Exploring a minibinder for a phosphoglycerate mutase

The surface this binder covers runs from an exposed strand, across loops that mix aromatic and charged side chains, to a hydrophobic patch bordered by lysines and arginines. It belongs to the 2,3-diphosphoglycerate-dependent phosphoglycerate mutase of Natronorubrum, and the minibinder facing it has 73 residues. All structures and outcomes here are computed predictions, untested by experiment.

Target sequence: MTQADHPNTDDDLRLLLVRHGESIYNEQNRLAGRTDVELNARGKRQAKALAERFRDTELDTVYSSSLSRALETATIASEPHGIDITTVDTLCERSFGRLEERHKPAVERSRAETNVNRSEWCPPGGETRQDVADRVVPFVERLIDEHRGEVVMIVAHSGVNKTLLAALTSGDCMWGHRIAQNNTALNVLEYNGSWTLERVNDTAHLEALR

Starting binder: MRIRFIITDDDGEEETIEIPLDPDSDEPLSVRTSEGRLVSPDGIEGSEIEGDVVTFRADVDNPPPDPSQVDRW

Co-folded model of the target and the binder:
């Protein structure tokens, strides 16, 4: 298939999907979910490294989850561009309900005891991965028309990003947990009649912090 | 749904590996090349969807993250 058989690439939405920097709970190996946990010092340095990476990147619009770790990452990473950030509650992390703030090994044991596959598991009082997809996929798909030909950054969370990467590329969010998402990971997607995943879990900007 | 890896080795030659997509596995996506290298989609360039296949293109020197550093949530 040649370039002449596709829509004009000038109409393509380019999505820079970013996970927030390291939070206090990431450091403590605790599950945050909707709990509003701040970035730690390393997380702020990671966001600054991302800002340097984006220094010469055109950014037209910045969306962020309303949780402070995502908003602060977005604020730091987009500071050179001087763009107002739109916060979006819909982009908040997967709710883990009653398991929020627990140490992750304890959560893994709790899940394992249910004998429910990871792809289908619902934390008590929280969300399944499909529940996340049902809220975040429509939001991102509206951006196709709203931001044609633009470069849009979204700063969100591990669960949201994994869900989007799987759902947008395959139509099925259930395998998304198999996609790694490091703090400040950069994922790049482009829409040109369908979603193309151009980059996954890229942390090259963090090599400067060695 | 299937995952296809198109992996470019150090000599510039490509190897194509398809695996079934298992949503119930706890392991990060990865494949083992014919030469024994373990390759993941981390930091890759380019992907495509063609029917029920998602294709990743990676250099052979693209190992999966350390399991102890993987956020499974």
């Amino acid at each position: 298939m040649t370039q002449a058989d596709h829509p004009n690439t000038d109409d393509d939405l380019r999505l820079l999907l970013v996970r927030h920097g390291e939070s206090i709970y990431n450091e403590q190996n605790r599950l945050a979910g909707r709990t509003d946990v701040e970035l730690n010092a390393r997380g702020k340095r990671q966001a600054k490294a991302l800002a340097e990476r984006f220094r010469d990147t055109e950014l037209d619009t910045v969306y962020s989850s309303s949780l402070s770790r995502a908003l602060e990452t977005a604020t730091i990473a987009s500071e050179p561009h001087g763009i107002d950030i739109t916060t979006v509650d819909t982009l908040c992390e997967r709710s883990f309900g009653r398991l929020e703030e627990r140490h992750k090994p304890a959560v893994e044991r709790s899940r394992a005891e249910t004998n429910v596959n990871r792809s289908e598991w619902c934390p008590p009082g929280g969300e399944t991965r499909q529940d996340v997809a049902d809220r975040v996929v429509p939001f991102v798909e509206r951006l196709i028309d709203e931001h044609r030909g633009e470069v849009v950054m979204i700063v969100a969370h591990s669960g949201v990003n994994k869900t989007l990467l799987a759902a947008l590329t395959s139509g099925d969010c259930m395998w998304g947990h198999r996609i790694a998402q490091n703090n400040t990971a950069l994922n790049v997607l482009e829409y040109n009649g369908s979603w193309t995943l151009e980059r996954v879990n890229d942390t090259a900007h963090l090599e400067a912090l060695r | 749904m299937r995952i296809r890896f198109i992996i470019t080795d150090d000599d510039g030659e490509e190897e194509t590996i398809e695996i079934p997509l298992d949503p119930d596995s706890d392991e990060p996506l990865s494949v083992r090349t014919s030469e024994g290298r373990l390759v993941s989609p981390d930091g890759i360039e380019g992907s495509e969807i063609e029917g029920d296949v998602v294709t990743f293109r990676a250099d052979v020197d693209n190992p999966p993250p350390d399991p102890s550093q993987v956020d499974r949530w």

At the start, the binder's fifth strand pairs with target Leu197 and Glu198, a binder loop lies along target Trp175, His177 and Arg178, and the binder's tail reaches the hydrophobic patch. Each variant is compared with the baseline, the best design so far. Substituted residues always belong to the binder, and the partners they touch to the target.

Met1 rests against target Ser170, while Asp24 touches Asn117 and hydrogen bonds to Ser119. What do Met1Lys and Asp24Asn do? Predicted affinity is essentially unchanged, and the baseline stays. Lys1 adds a contact with Asp172, and Asn24 hydrogen bonds to Asn117 instead of Ser119, apparently an even trade.

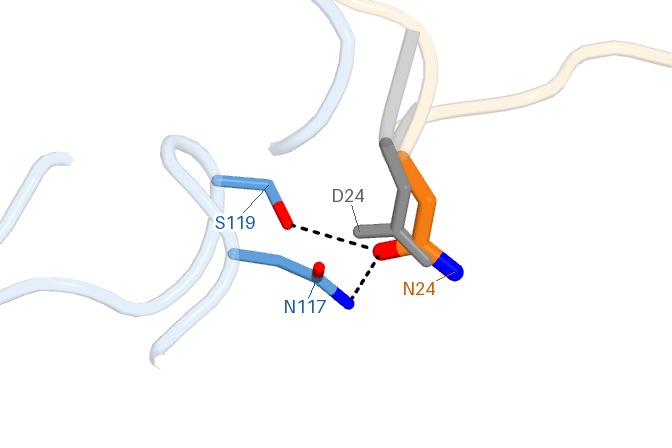
Asp24Asn beside target Asn117 and Ser119, with the old side chain gray, the new one orange and target residues blue. Dashes in these pictures mark polar contacts in a single prediction; the description keeps to bonds found in a majority of the models.

In the binder's loops, Pro28 only grazes target Arg178, and Ile44 brushes Glu198, Arg199 and Val200. How do Pro28Leu and Ile44Val fare? The modelled interaction gets stronger, and both enter the baseline. Leu28 lies against Arg178 and Ala180, while Val44 remains marginal. Leucine's longer nonpolar reach is a plausible cause, though the two substitutions are not separated.

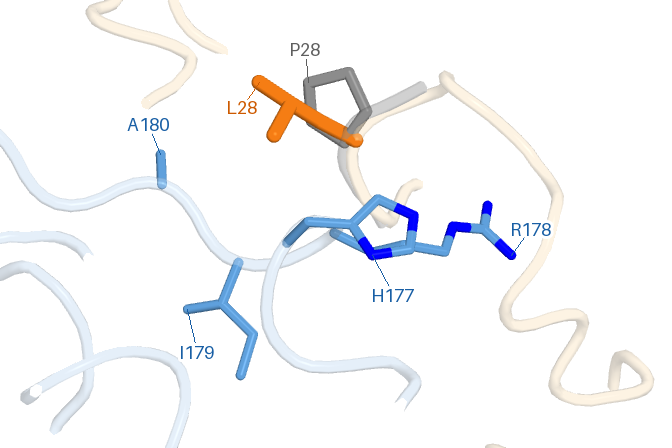
Pro28Leu alongside target His177, Arg178, Ile179 and Ala180.

On the pairing strand, Gly46 makes a backbone hydrogen bond with target Glu198 and Ile49 touches Thr169; in the tail, Asp71 forms salt bridges with Arg19 and Lys104. What follows from Gly46Glu, Ile49Met and Asp71Phe? The variant scores below the baseline. Met49 moves to Ser170 and Phe71 leans on Lys104, which probably cannot repay the lost backbone bond and salt bridges.

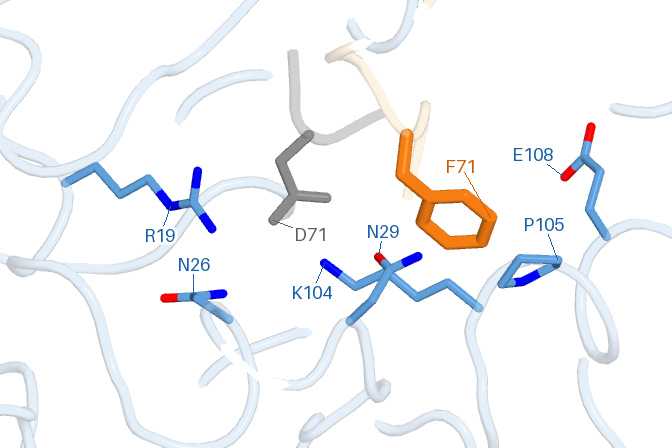
Asp71Phe among target residues including Arg19, Lys104 and Glu108.

Asp22 and Pro23 make backbone hydrogen bonds to target Arg178 and His177, Pro23 also touches Met174 and Trp175, and Leu28 meets Arg178 and Ala180. What about Asp22Trp, Pro23Ala and Leu28Trp? The combination is computed to be highly unfavorable, and the binder can no longer be placed reliably. Two bulky rings and a lost proline may disrupt the loop, but there are no dependable contacts to show it.

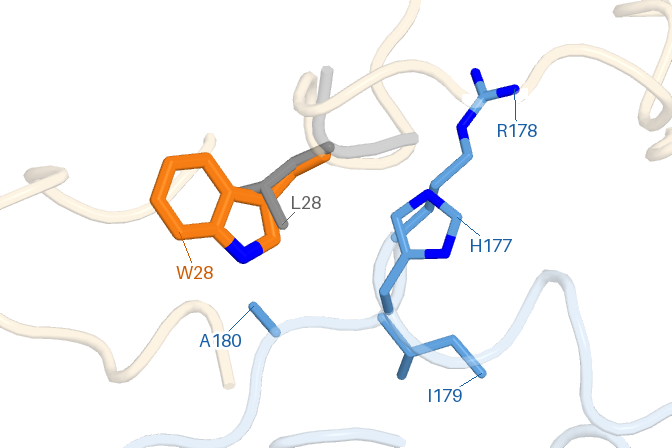
Leu28Trp with target residues His177 through Ala180.

Pro41 and Glu45 hardly reach target Val200 and Glu198, respectively, whereas Trp73 sits among Leu31, Phe96, Lys104, Val107, Glu108 and Trp121. Where do Pro41Leu, Glu45Thr and Trp73Phe lead? Predicted affinity increases greatly, and all three are carried forward. Phe73 keeps those neighbors and Thr45 stays peripheral, but Leu41 now meets Trp175, Ile179 and Val200. Binder Val44 and Phe56 also gain contacts with Leu197 and Trp175, respectively. A fuller hydrophobic cluster seems the likeliest explanation, although no single substitution can claim the gain.

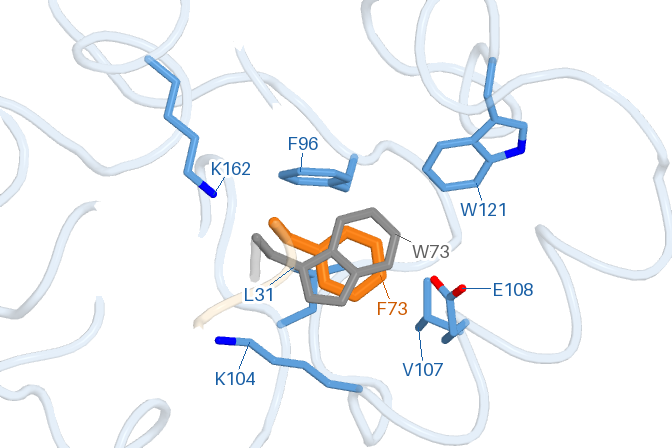
Trp73Phe surrounded by target residues including Leu31, Phe96, Val107 and Trp121.

Asp42, in a loop, hydrogen bonds to target Asn201, and Phe56, on the sixth strand, covers Trp175 and Leu197. What happens with Asp42Val and Phe56Arg? The modelled interaction gets much weaker. Val42 loses the bond, and although Arg56 still touches Leu197 and bonds to Thr169, both it and binder Leu41 are now off Trp175. The missing polar link and a charge in the hydrophobic cluster may both be costly.

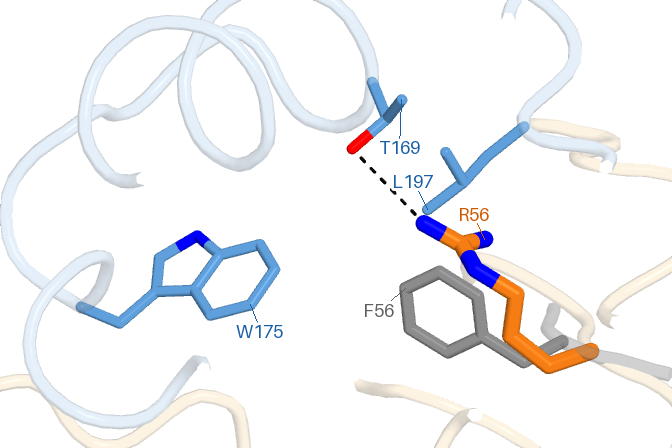
Phe56Arg near target Thr169, Trp175 and Leu197.

Asp26 forms salt bridges with target Arg111 and Arg118 despite nearby Glu108, Val44 touches Leu197, and Arg72 lies close to the similarly charged Arg118. Do Asp26Ser, Val44Ile and Arg72Lys help or hurt? Predicted affinity decreases. Ile44 adds Val200 and Lys72 meets Glu108, but Ser26 cannot form the salt bridges and binder Phe56 leaves its partners. Those losses seem to outweigh any relief from repulsion.

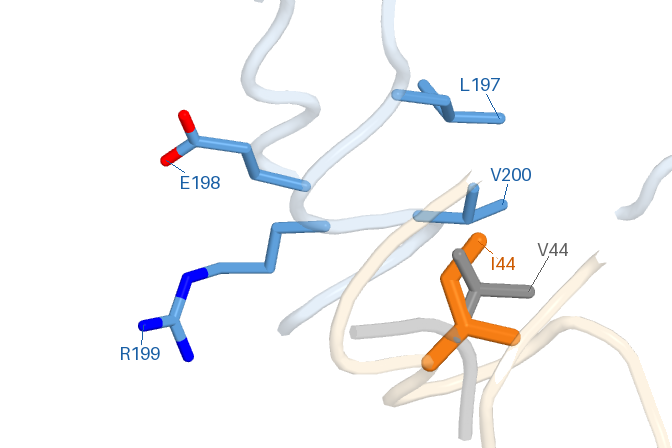
Val44Ile against target residues Leu197 through Val200.

Leu28 now spans target Arg178, Ile179 and Ala180, Asp42 bonds to Asn201, and Val54 touches Ser170. How would Leu28Phe, Asp42Phe and Val54Ala compare? This variant scores far below the baseline. Phe28 and Ala54 keep the same partners, but Phe42 touches Asn201 without a hydrogen bond, and binder Asp26 loses its bridge to Arg111. The missing polar contacts are the more likely cause.

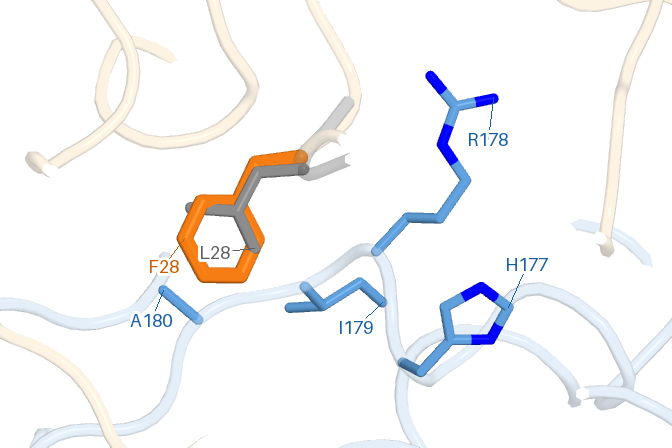
Leu28Phe beside target His177, Arg178, Ile179 and Ala180.

Asp24 hydrogen bonds to target Asn117 and Ser119, Asp26 pairs with Arg111 and Arg118, and Ser47 holds the backbone of Leu197 through both its own backbone and its side chain. What comes of Asp24Ser, Asp26Glu and Ser47Pro? Predicted affinity decreases sharply. Ser24 makes a backbone bond to Asn117 and Glu26 keeps the salt bridges, but Pro47 loses the bonds to Leu197. Proline has neither an amide hydrogen nor a hydroxyl, so it probably spoils the strand pairing here.

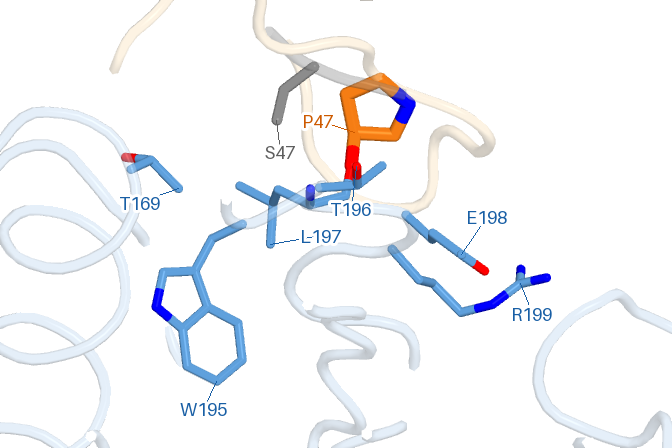
Ser47Pro along target residues Trp195 through Arg199, with Thr169 also shown.

Take Asp24 again, bonded to target Asn117 and Ser119, and Leu28, lying over Arg178 through Ala180. What do Asp24Val and Leu28Tyr change? The variant scores about level with the baseline, which is retained. Val24 touches Asn117 without hydrogen bonds, and Tyr28 keeps leucine's partners. This suggests that the bonds at position 24 are dispensable and that position 28 has room for a ring.

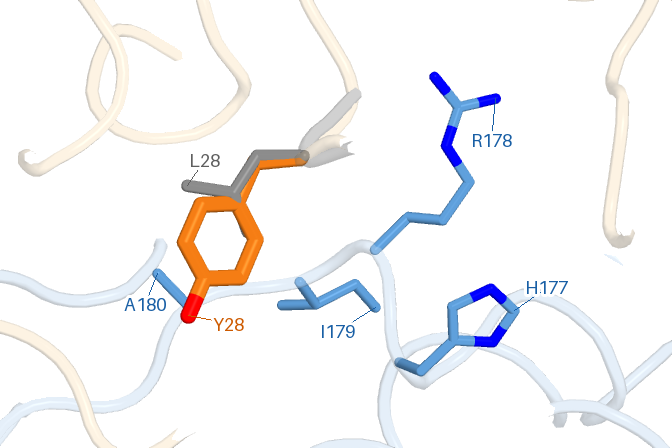
Leu28Tyr next to target residues His177 through Ala180.

Met1 touches target Ser170 and Pro65 touches Ala180, while Leu29 nestles against Trp175 and Arg178 and pairs with the latter's backbone. What is the effect of Met1Ser, Leu29Asp and Pro65Trp? Together they are computed to be very unfavorable, and no trustworthy binding arrangement emerges. A carboxylate would plausibly suit leucine's nonpolar niche poorly, but contacts cannot confirm this.

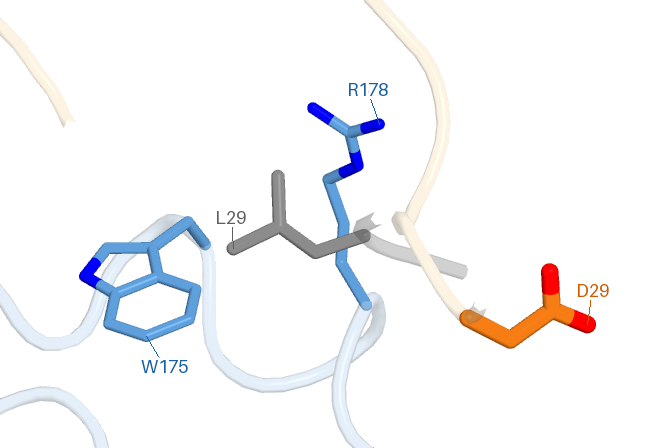
Leu29Asp near target Trp175 and Arg178, with the variant laid onto the earlier design's pose.

Leu21 and Leu29 both lean on target Trp175, and Asp42 bonds to Asn201. How does the binder respond to Leu21Val, Leu29Ser and Asp42Ala? The modelled interaction gets far weaker, and the binder shifts position. Val21 touches Met174, Trp175 and Arg178, but Ser29 has no lasting contact, Ala42 loses its bond, and binder Asp22 and Pro23 lose their backbone bonds. The smaller side chains may no longer hold the loops in place.

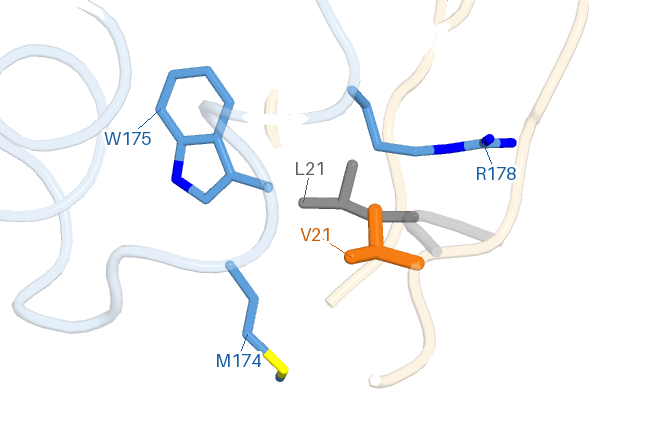
Leu21Val with target Met174, Trp175 and Arg178, the old binder laid onto the new pose.

Pro23 touches target Met174 and Trp175 and bonds to His177, Asp24 bonds to Asn117 and Ser119, and Glu27 bonds through its backbone to Arg178. What do Pro23Glu, Asp24Pro and Glu27Lys bring? The variant scores below the baseline. Lys27 keeps the backbone bond and Pro24 still touches Asn117, but Glu23 disengages and binder Asp22 loses its bond to Arg178. Moving the proline along by one position may distort the loop.

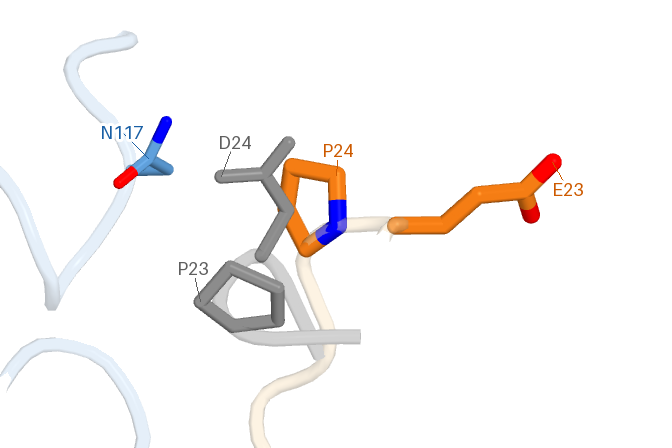
Pro23Glu and Asp24Pro near target Asn117, with the old binder laid onto the new pose.

Leu28 covers target Arg178 through Ala180, Leu41 meets Trp175, Ile179 and Val200, and Val54 touches Ser170. What should we expect of Leu28Glu, Leu41Ile and Val54Lys? Predicted affinity decreases steeply. Ile41 keeps its partners, but Glu28 retains only Ala180, Lys54 moves to Thr169, and binder Gly46 and Phe56 lose a backbone bond to Leu197 and contact with Trp175, respectively. The new charges, or isoleucine's different branching, may unsettle the fit.

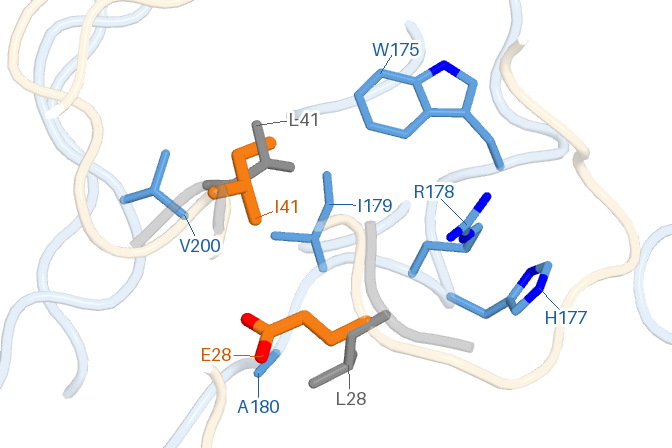
Leu41Ile and Leu28Glu with target residues including Trp175, Ile179, Ala180 and Val200.

Asn62 and Gln69 have no persistent target contact, and Arg72 sits near the positive charge of target Arg118. How do Asn62Ile, Gln69Lys and Arg72Phe turn out? They are computed to be favorable and join the baseline. Ile62 stays clear and Lys69 skims Asn182, while Phe72 rests on His177 and makes a backbone hydrogen bond to Arg118. Binder Asp71 trades its Arg19 salt bridge for one with Lys162. Replacing repulsion with an aromatic contact is a reasonable explanation, though it is not tested alone.

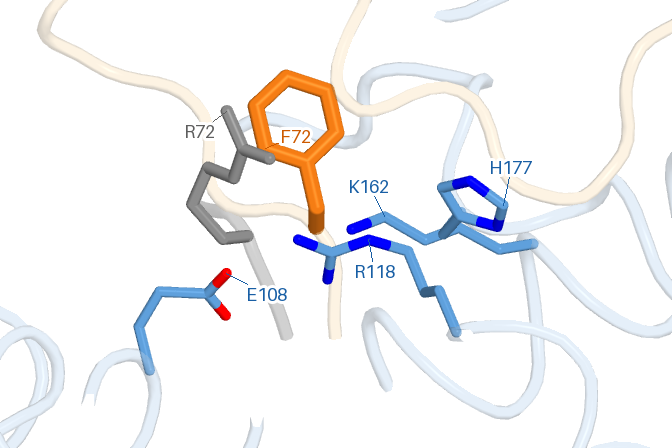
Arg72Phe among target Glu108, Arg118, Lys162 and His177.

Val31, on the third strand, makes no steady contact with the target, and Asp42 bonds to Asn201. What results from Val31Ala and Asp42Ser? The modelled interaction gets weaker. Ala31 remains out of contact, and Ser42 only brushes Val200 and Asn201. Serine may be too short to keep the bond, consistent with every other replacement of Asp42, although Ala31 could also affect the binder's fold.

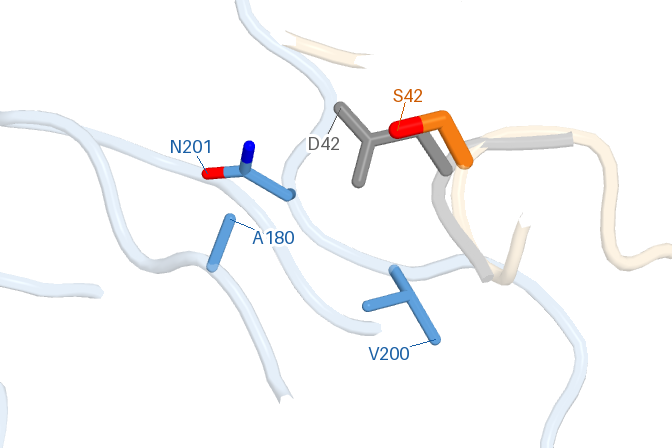
Asp42Ser near target Ala180, Val200 and Asn201.

The best design overall carries Pro28Leu, Pro41Leu, Ile44Val, Glu45Thr, Asn62Ile, Gln69Lys, Arg72Phe and Trp73Phe. It scores far above the start, and its interface is predicted with confidence.

Final binder: MRIRFIITDDDGEEETIEIPLDPDSDELLSVRTSEGRLVSLDGVTGSEIEGDVVTFRADVDIPPPDPSKVDFF

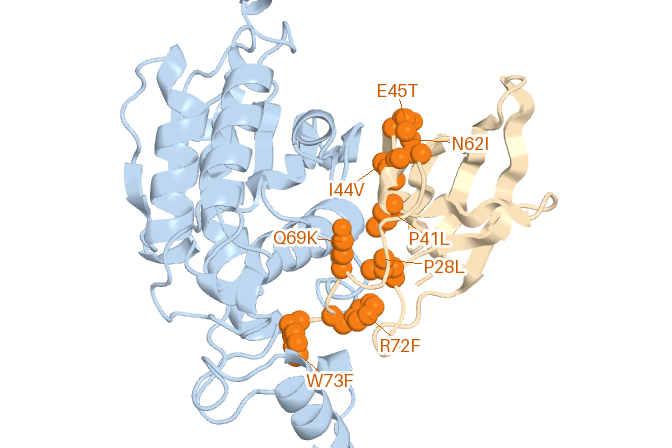
The whole final complex, with the target pale blue, the binder pale orange and side chains that differ from the start as orange spheres.

What, then, does this target want from a binder? The predictions favor nonpolar side chains around target Trp175, Ile179, Leu197 and Val200, supplied by binder Leu21, Pro23, Leu29, Leu41, Val44 and Phe56, with leucine or tyrosine at binder position 28. In the tail they favor aromatic rings: Phe72 against target His177, and Phe73 in the patch around target Phe96 and Trp121.

They also favor specific polar links: binder Asp42 to target Asn201, Gly46 and Ser47 to the target strand, and acidic residues at binder positions 26 and 71 facing the target's arginines and lysines. Binder position 24 appears more forgiving. Since the substitutions come in groups, the cautions are inferences: avoid charges in the hydrophobic cluster, proline in the pairing strand, replacement of Asp42, and changes that pull the binder's loop backbone away from target His177 and Arg178.